Designing an antibody against a bacterial DUF4258 domain-containing protein

The target is a DUF4258 domain-containing protein from bacteria: MNCATIRFSRHAFERMFERGLSPALIEQSIATAEPIKAYPDDRPYPSVLLLAFHRQTPVHLVVARDPVTENCVVVTVYIPDAKRWHEDFKTRRDQ

The starting antibody Fv, with its heavy chain (HC) and light chain (LC) each numbered sequentially, is: VH: QVQLKESGPDLVQPSQTLSLTCTVSGFSLTEYEVHWVRQPPGKGLEWVGTLGYSGKANYNSALKSRLSISRDTSKNQVFLKLSSLETEDTAMYYCTREGLSLDKPKQENYWGQGTSVTVSS VL: DIQMTQTTSSLSASLGDRVTFSCRASQDVMDQLNWYQQKPDGTVKLLIFYTDYLNSGVPSRFSGSGSGTDYSLTIANLEQEDFATYFCQQTFNSPFTFGSGTKLEIK

A model of the two together, with the target as the first chain:
């Protein structure tokens, strides 16, 4: 995913601190991350759920991107729970 | 201790290129963003550009055609070059650090003292 | 570009007063709003980030509030050191624009 700039929402900032995920690490992850779900109706900009790996640990990132400027905001960051996600971390376990 | 210090010429001529250096200490340039901000005399602050963690720069669109921001991580230095200088480029130039604190659940922002640049014939 | 408006260019107040500074964005900045203090000697310090987070080392008499396009900085119980110029900045979308500033002067 290409971002001209990357900013962090208040919520994302707090989760990054809790998880020890530095801004530099998240920026590198966004560049190589795999998009797994789109939210085209999100405001103020469309967002995408991205899957990245940090030292074999899966990380989910919700990133809003202005389609005109390509400026990005990380909306949230979390470690996908194996109880809710299949082993590929791209497919929800139903129920 | 986090410190940033701007240095460069205090007087330059129109049409020349301004070269400024921000020398940093107490942090790694690969872990924090460094911004350049300027303030013309008697006016407000203007964001000039950002050098990201990877060394990728993002520029104010008003200055983009004349502006280059780069770094030398081994020397702890960030550079600003602004070409085709005009008298309205006269300003105090600041470098600042922005980024998450690994020691606290707060964002930290540090400013240099600024360096005065006058563009005059 | 997002325009940041601080309509009041200067305020006069006395020691011990409570003052409030206003800042309006031309569009929603999603609470990504900073407040800075600039002393007469030109030194700049971050006071508030993410609208209401108090930066480390800033006295608790400073506070921020707001959402969407409207934001405020409040200083309670003004002290001598608080007489300075105050700038807001949106950090939501590049270019990361500043307001024009409000100078706080001693009455």
């Amino acid at each position: 995913m290409n971002c001209a700039t990357i900013r962090f929402s208040r919520h994302a900032f707090e989760r990054m601190f809790e998880r020890g995920l530095s801004p530099a690490l998240i920026e590198q992850s966004i560049a190589t991350a795999e998009p797994i779900k789109a939210y085209p109706d999100d405001r103020p900009y469309p967002s995408v759920l991205l899957l990245a790996f940090h030292r074999q640990t899966p990380v989910h990132l919700v990133v809003a991107r202005d389609p005109v400027t390509e400026n990005c905001v990380v909306v949230t960051v979390y470690i996908p729970d194996a109880k809710r996600w299949h082993e590929d971390f791209k497919t929800r376990r139903d129920q | 201790q986090v410190q940033l210090k701007e240095s460069g010429p205090d007087l330059v001529q129109p049409s020349q290129t301004l070269s400024l250096t921000c020398t940093v200490s107490g942090f790694s340039l690969t872990e924090y963003e460094v911004h350049w901000v300027r303030q013309p005399p008697g006016k407000g602050l203007e964001w000039v550009g950002t050098l990201g963690y990877s060394g990728k720069a993002n520029y104010n669109s008003a200055l983009k055609s004349r502006l280059s921001i780069s770094r030398d991580t081994s020397k702890n230095q960030v550079f600003l070059k602004l070409s085709s200088l005009e008298t309205e480029d006269t300003a105090m130039y600041y470098c600042t650090r922005e980024g998450l604190s690994l020691d606290k659940p707060k964002q930290e922002n540090y400013w240099g003292q600024g360096t005065s640049v006058t563009v005059s014939s | 570009d997002i325009q940041m408006t601080q309509t009041t260019s200067s305020l006069s107040a006395s020691l011990g007063d409570r003052v409030t500074f206003s800042c309006r964005a031309s569009q929603d900045v999603m609470d990504q709003l900073n407040w800075y203090q600039q002393k007469p000697d030109g030194t700049v310090k971050l006071l508030i980030f993410y609208t209401d987070y108090l930066n480390s080392g800033v006295p608790s008499r400073f506070s921020g509030s707001g959402s969407g396009t409207d934001y405020s900085l409040t200083i309670a119980n003004l002290e001598q050191e608080d007489f300075a110029t105050y700038f807001c900045q949106q950090t939501f979308n590049s270019p990361f624009t500043f307001g024009s500033g409000t100078k706080l002067e001693i009455k």

None of these binders has been made or tested, so every structure and binding effect is a prediction.

Round 1. HC L100 rests against target F13 and P23, while HC D103 grazes F17. What do L100A and D103E, both in CDR-H3, do to the starting design? Result: The pair is expected to hurt greatly, and no reliable binding pose emerges. Alanine probably leaves a hydrophobic patch uncovered, though this round cannot separate the mutations. The starting design remains the template, the best design so far.

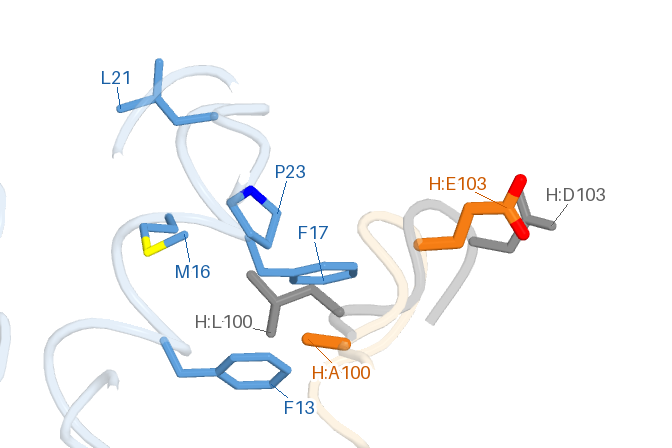
HC L100A and D103E near target F13, M16, F17, L21 and P23, with old side chains gray, new ones orange and target residues blue. The close-ups each come from a single predicted structure, whose polar contacts are dashed; only those that persist from model to model count as bonds in the text.

Round 2. HC Q107 in CDR-H3 brushes target R7, and LC S94 in CDR-L3 hydrogen-bonds through its backbone to target N71. How do Q107F and S94D fare? Result: The variant badly underperforms in silico and cannot be placed with confidence. Either the added ring or the new charge could be hard to accommodate. Neither is kept.

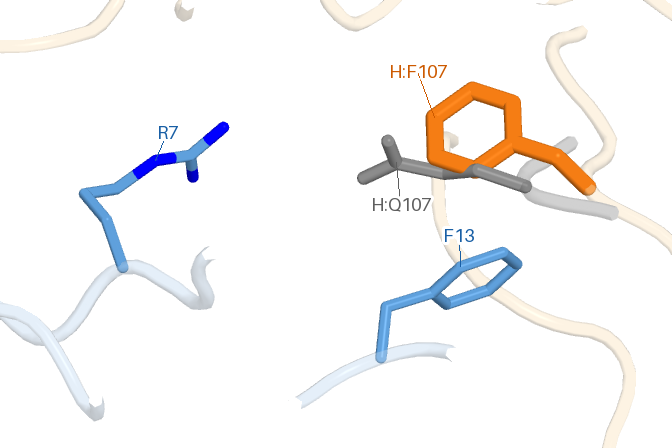
HC Q107F near target R7 and F13, overlaid on the earlier pose.

Round 3. In CDR-H2, HC Y53 lies against target P23, A24 and E27, and HC K56 hydrogen-bonds to the backbone of target C3. In CDR-H3, HC L100 covers target F13 and P23, and HC K104 skims F17. What follows from Y53V, K56F, L100Y and K104M? Result: Together they are predicted to destabilize the complex severely, leaving its arrangement uncertain. Several contacts are disturbed at once, so no single mutation can be blamed. The template stands.

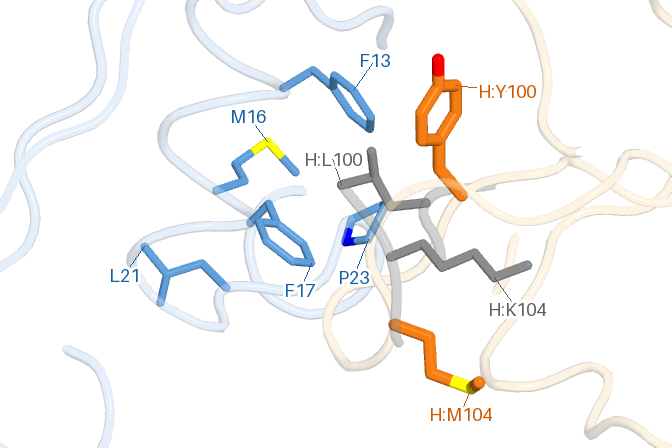
HC L100Y and K104M near target F13, M16, F17, L21 and P23, overlaid on the earlier pose.

Round 4. LC D52 in CDR-L2 forms a salt bridge with target R10. What happens with D52E, which keeps the charge and adds one methylene? Result: This is expected to be a far weaker binder, with no dependable pose, and is dropped. The bridge may need the shorter reach of aspartate, since charge alone does not appear sufficient.

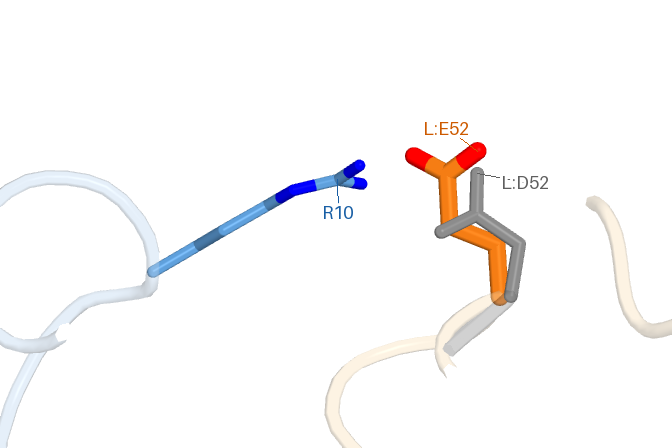
LC D52E beside target R10, overlaid on the earlier pose.

Round 5. HC P105 in CDR-H3 contacts target F17, and LC Y53 in CDR-L2 leans on target R10 and F13 and hydrogen-bonds to E14. In CDR-L3, the LC T91 backbone bonds to target R7, and LC N93 to target Y45 and N71. What about HC P105L with LC Y53E, T91D and N93V? Result: The set is expected to hurt severely, and its placement is unresolved. Valine cannot make asparagine's side-chain hydrogen bonds, and glutamate might repel target E14, but neither effect is isolated. All four are discarded.

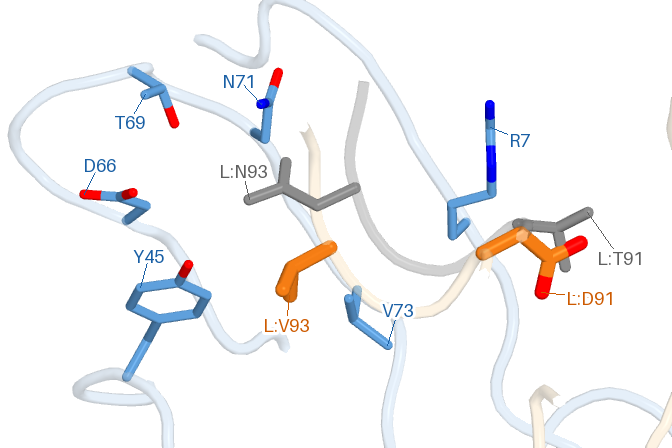
LC N93V and T91D near target R7, Y45, D66, T69, N71 and V73.

Round 6. HC N58 in CDR-H2 sits against target T5, and LC S94 makes its backbone bond to target N71. How does the complex respond to the smaller side chains of N58S and S94A? Result: The pair is predicted to stabilize it greatly and enters the template. HC S58 only grazes target A4 and T5, while LC A94 keeps the backbone bond. Less polar bulk may ease the fit, although the contacts alone do not explain so large a gain.

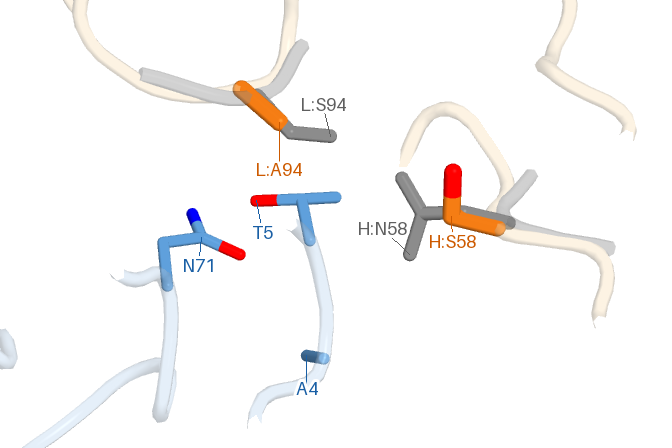
HC N58S and LC S94A near target A4, T5 and N71.

Round 7. LC Y50 in CDR-L2 lies across target F8, S9, R10 and F13, with hydrogen bonds to F8 and R10. LC T91 makes its backbone bond to target R7. What do Y50R and T91L bring? Result: The variant falls far short of the template in silico and is set aside. The hydrogen bonds survive and LC L91 adds contact with target R7, but position 50 loses its packing and LC F49 loses target F13. The missing ring is a plausible cause, as is a positive charge beside target R10.

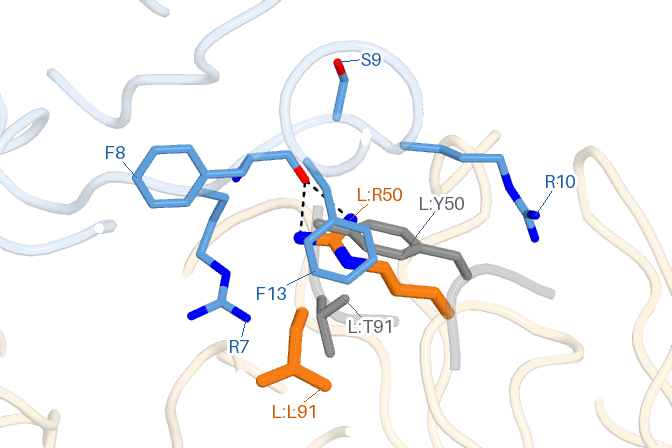
LC Y50R and T91L near target R7, F8, S9, R10 and F13.

Round 8. HC G52 in CDR-H2 has no lasting target contact, whereas LC Y50 spans target F8, S9, R10 and F13. What is the effect of G52L with Y50V? Result: A much weaker binder is expected, with no trustworthy pose, so the template is unchanged. Valine lacks tyrosine's broad face, which fits the previous round, but replacing glycine could also distort the HC loop.

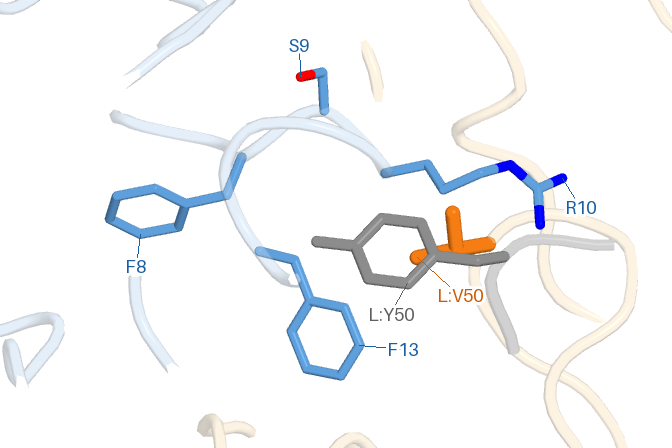
LC Y50V near target F8, S9, R10 and F13.

Round 9. In the template, HC P105 touches target F13 and F17. What does P105A do on its own? Result: It is expected to help and is carried forward. Alanine keeps both contacts, and HC L102 now reaches target M16 and F17. Removing proline's backbone constraint may let CDR-H3 settle better against this helix.

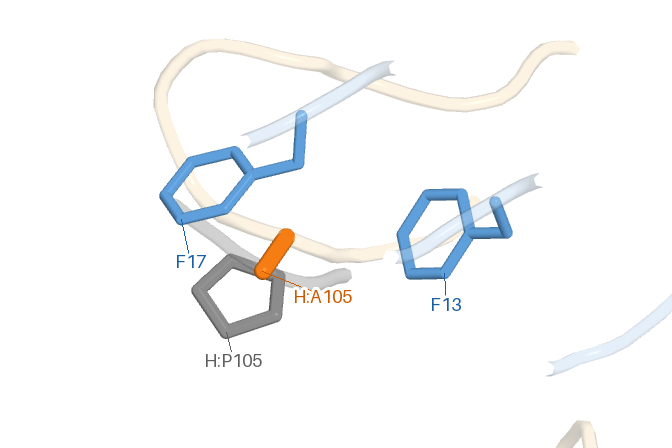
HC P105A beside target F13 and F17.

Round 10. HC K106 in CDR-H3 just reaches target F13, and LC N55 in CDR-L2 has no persistent target contact. Do K106D and N55Q matter? Result: Predicted binding is about the same, and the template stays. Neither new residue holds a contact. HC L100 loses target F8 and HC L102 loses M16 and F17, suggesting that those contacts alone do not explain the previous gain.

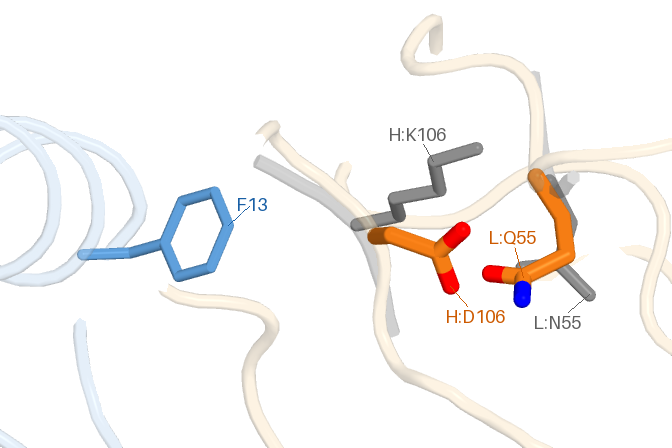
HC K106D and LC N55Q, with target F13.

Round 11. LC A94 bonds to target N71 through its backbone. What happens when A94S restores the original serine? Result: The reversal is predicted to destabilize the complex, so alanine stays. Serine still hydrogen-bonds to target N71, but HC L102 loses target F17. Alanine thus probably supplied some of the gain in round 6, perhaps because a hydroxyl here costs more to shield from water than it repays.

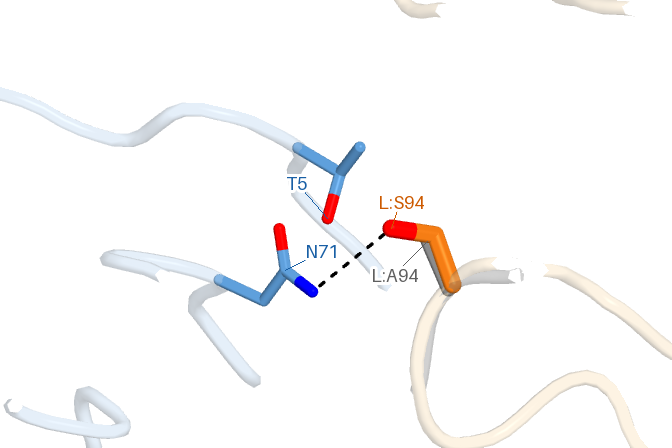
LC A94S near target T5 and N71.

Round 12. HC Y53 covers target P23, A24 and E27, and HC Q107 lightly touches target R7. How do Y53L and Q107M compare? Result: They perform on a par with the template in silico and are not adopted. HC L53 retains only target E27, HC M107 has no stable contact, and HC A105 loses target F13. This tyrosine's wider coverage appears dispensable, at least in this pairing.

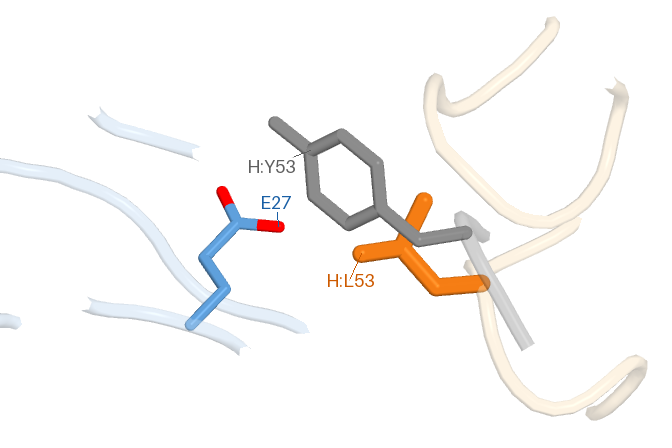
HC Y53L beside target E27, with the old binder overlaid on the new pose.

Round 13. HC D103 makes glancing contact with target F17. What does D103E do alone? Result: It is expected to make little difference, and the template holds. Glutamate grazes target F17 just as aspartate does, while HC A105 loses target F13. This points to L100A as the likelier problem in round 1, although the template has since changed.

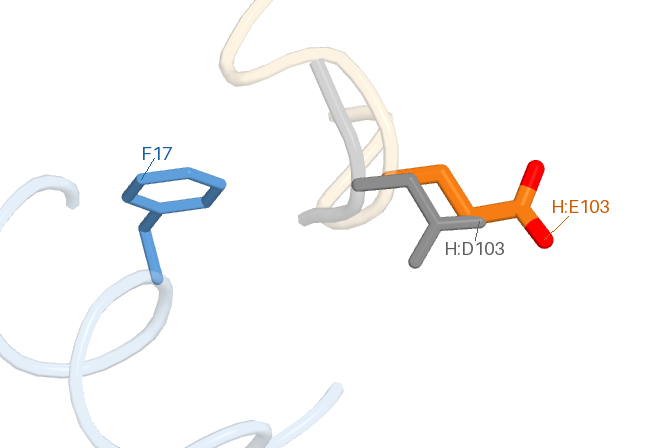
HC D103E beside target F17.

Round 14. HC Y53 meets target P23, A24 and E27, and HC K106 skims target F13. LC D31 in CDR-L1 has no regular contact, while LC F96 in CDR-L3 rests on target R7. What comes of HC Y53R and K106P with LC D31M and F96S? Result: The combination is expected to hurt badly, yields no credible pose and is rejected. Serine removes a ring beside target R7 and proline may bend CDR-H3, but the cause remains open.

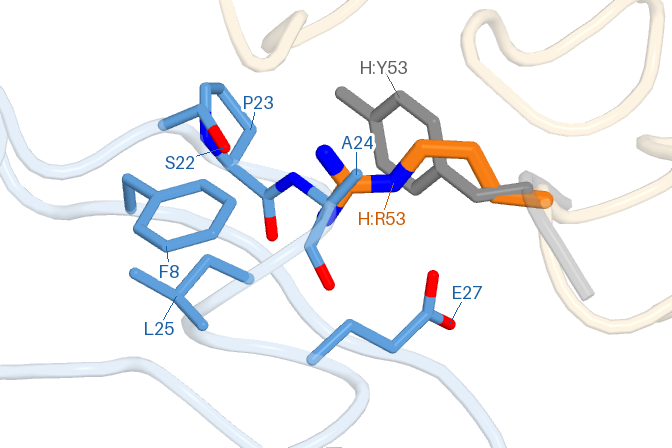
HC Y53R near target F8, S22, P23, A24, L25 and E27, overlaid on the earlier pose.

Round 15. HC K106 has only its faint contact with target F13. What does the charge reversal K106D do by itself? Result: Predicted binding is essentially unchanged, and so is the template. Aspartate also brushes target F13, while HC A105 loses target F17. The position seems too peripheral for its charge to matter.

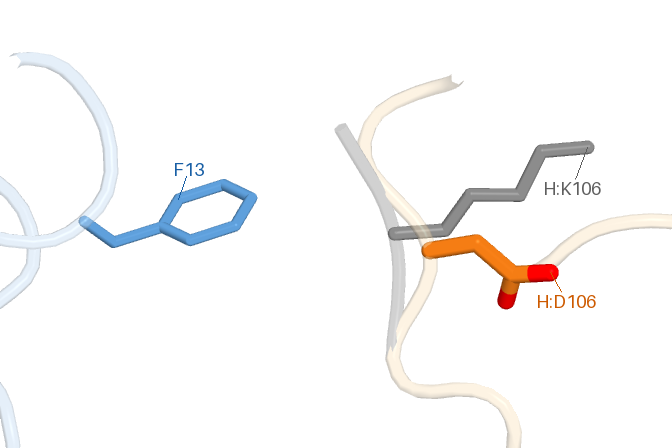
HC K106D beside target F13.

Round 16. HC E33 in CDR-H1 forms a salt bridge with target R7, and HC L100 contacts target F8, F13 and P23. HC K106 and Q107 graze target F13 and R7, respectively. What do E33L, L100F, K106D and Q107L do together? Result: The variant outperforms the template in silico and replaces it. HC F100 spreads across target F13, M16, F17 and P23, and HC L107 joins it against F13. HC L33 only skims target R7, HC D106 has no lasting contact, and HC L102 loses target M16, L21 and S22. Better hydrophobic coverage may outweigh the lost salt bridge, though no one mutation can take the credit.

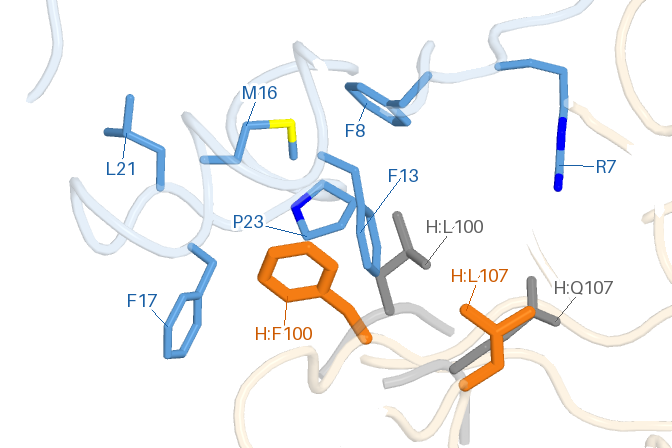
HC L100F and Q107L near target R7, F8, F13, M16, F17, L21 and P23.

This last variant is the best overall, has a confidently modelled interface and is expected to be a far stronger binder than the start. It carries HC E33L, N58S, L100F, P105A, K106D and Q107L, plus LC S94A.

Its sequence is: VH: QVQLKESGPDLVQPSQTLSLTCTVSGFSLTEYLVHWVRQPPGKGLEWVGTLGYSGKASYNSALKSRLSISRDTSKNQVFLKLSSLETEDTAMYYCTREGFSLDKADLENYWGQGTSVTVSS VL: DIQMTQTTSSLSASLGDRVTFSCRASQDVMDQLNWYQQKPDGTVKLLIFYTDYLNSGVPSRFSGSGSGTDYSLTIANLEQEDFATYFCQQTFNAPFTFGSGTKLEIK

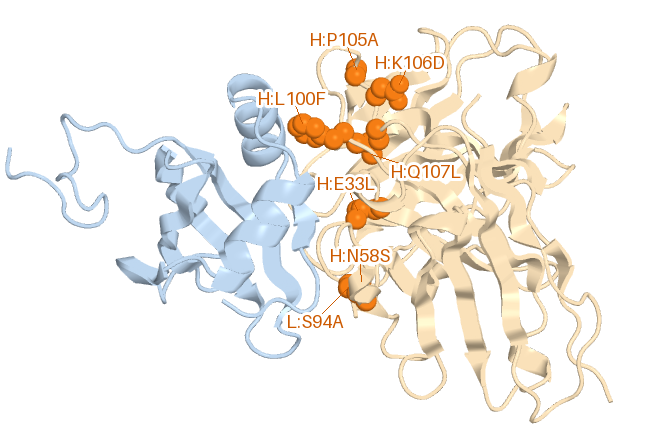
The final complex, with the target pale blue, the binder pale orange and side chains that differ from the start as orange spheres.

The predictions favor hydrophobic cover over target F13, M16, F17 and P23, supplied here by HC F100 and L107 with help from LC F49, and they prefer alanine to proline at HC 105. Along target F8 to R10, they favor the broad ring of LC Y50 and a short acid at LC 52. Target R7 keeps a salt bridge to HC E98, a backbone bond to LC T91 and the ring of LC F96, while the bridge from HC E33 appears expendable.

Near target N71, alanine is preferred at LC 94. The best model also retains hydrogen bonds from LC N93 to target Y45, D66 and N71, and sets LC F92 against target P44, Y45 and V73, though neither position is tested alone. HC 103 and 106 tolerate the acidic substitutions tried.

The clearest changes to avoid are lengthening LC D52 and restoring serine at LC 94. Shrinking HC 100 and removing the LC Y50 ring also look unfavorable, although that evidence comes from combined mutations.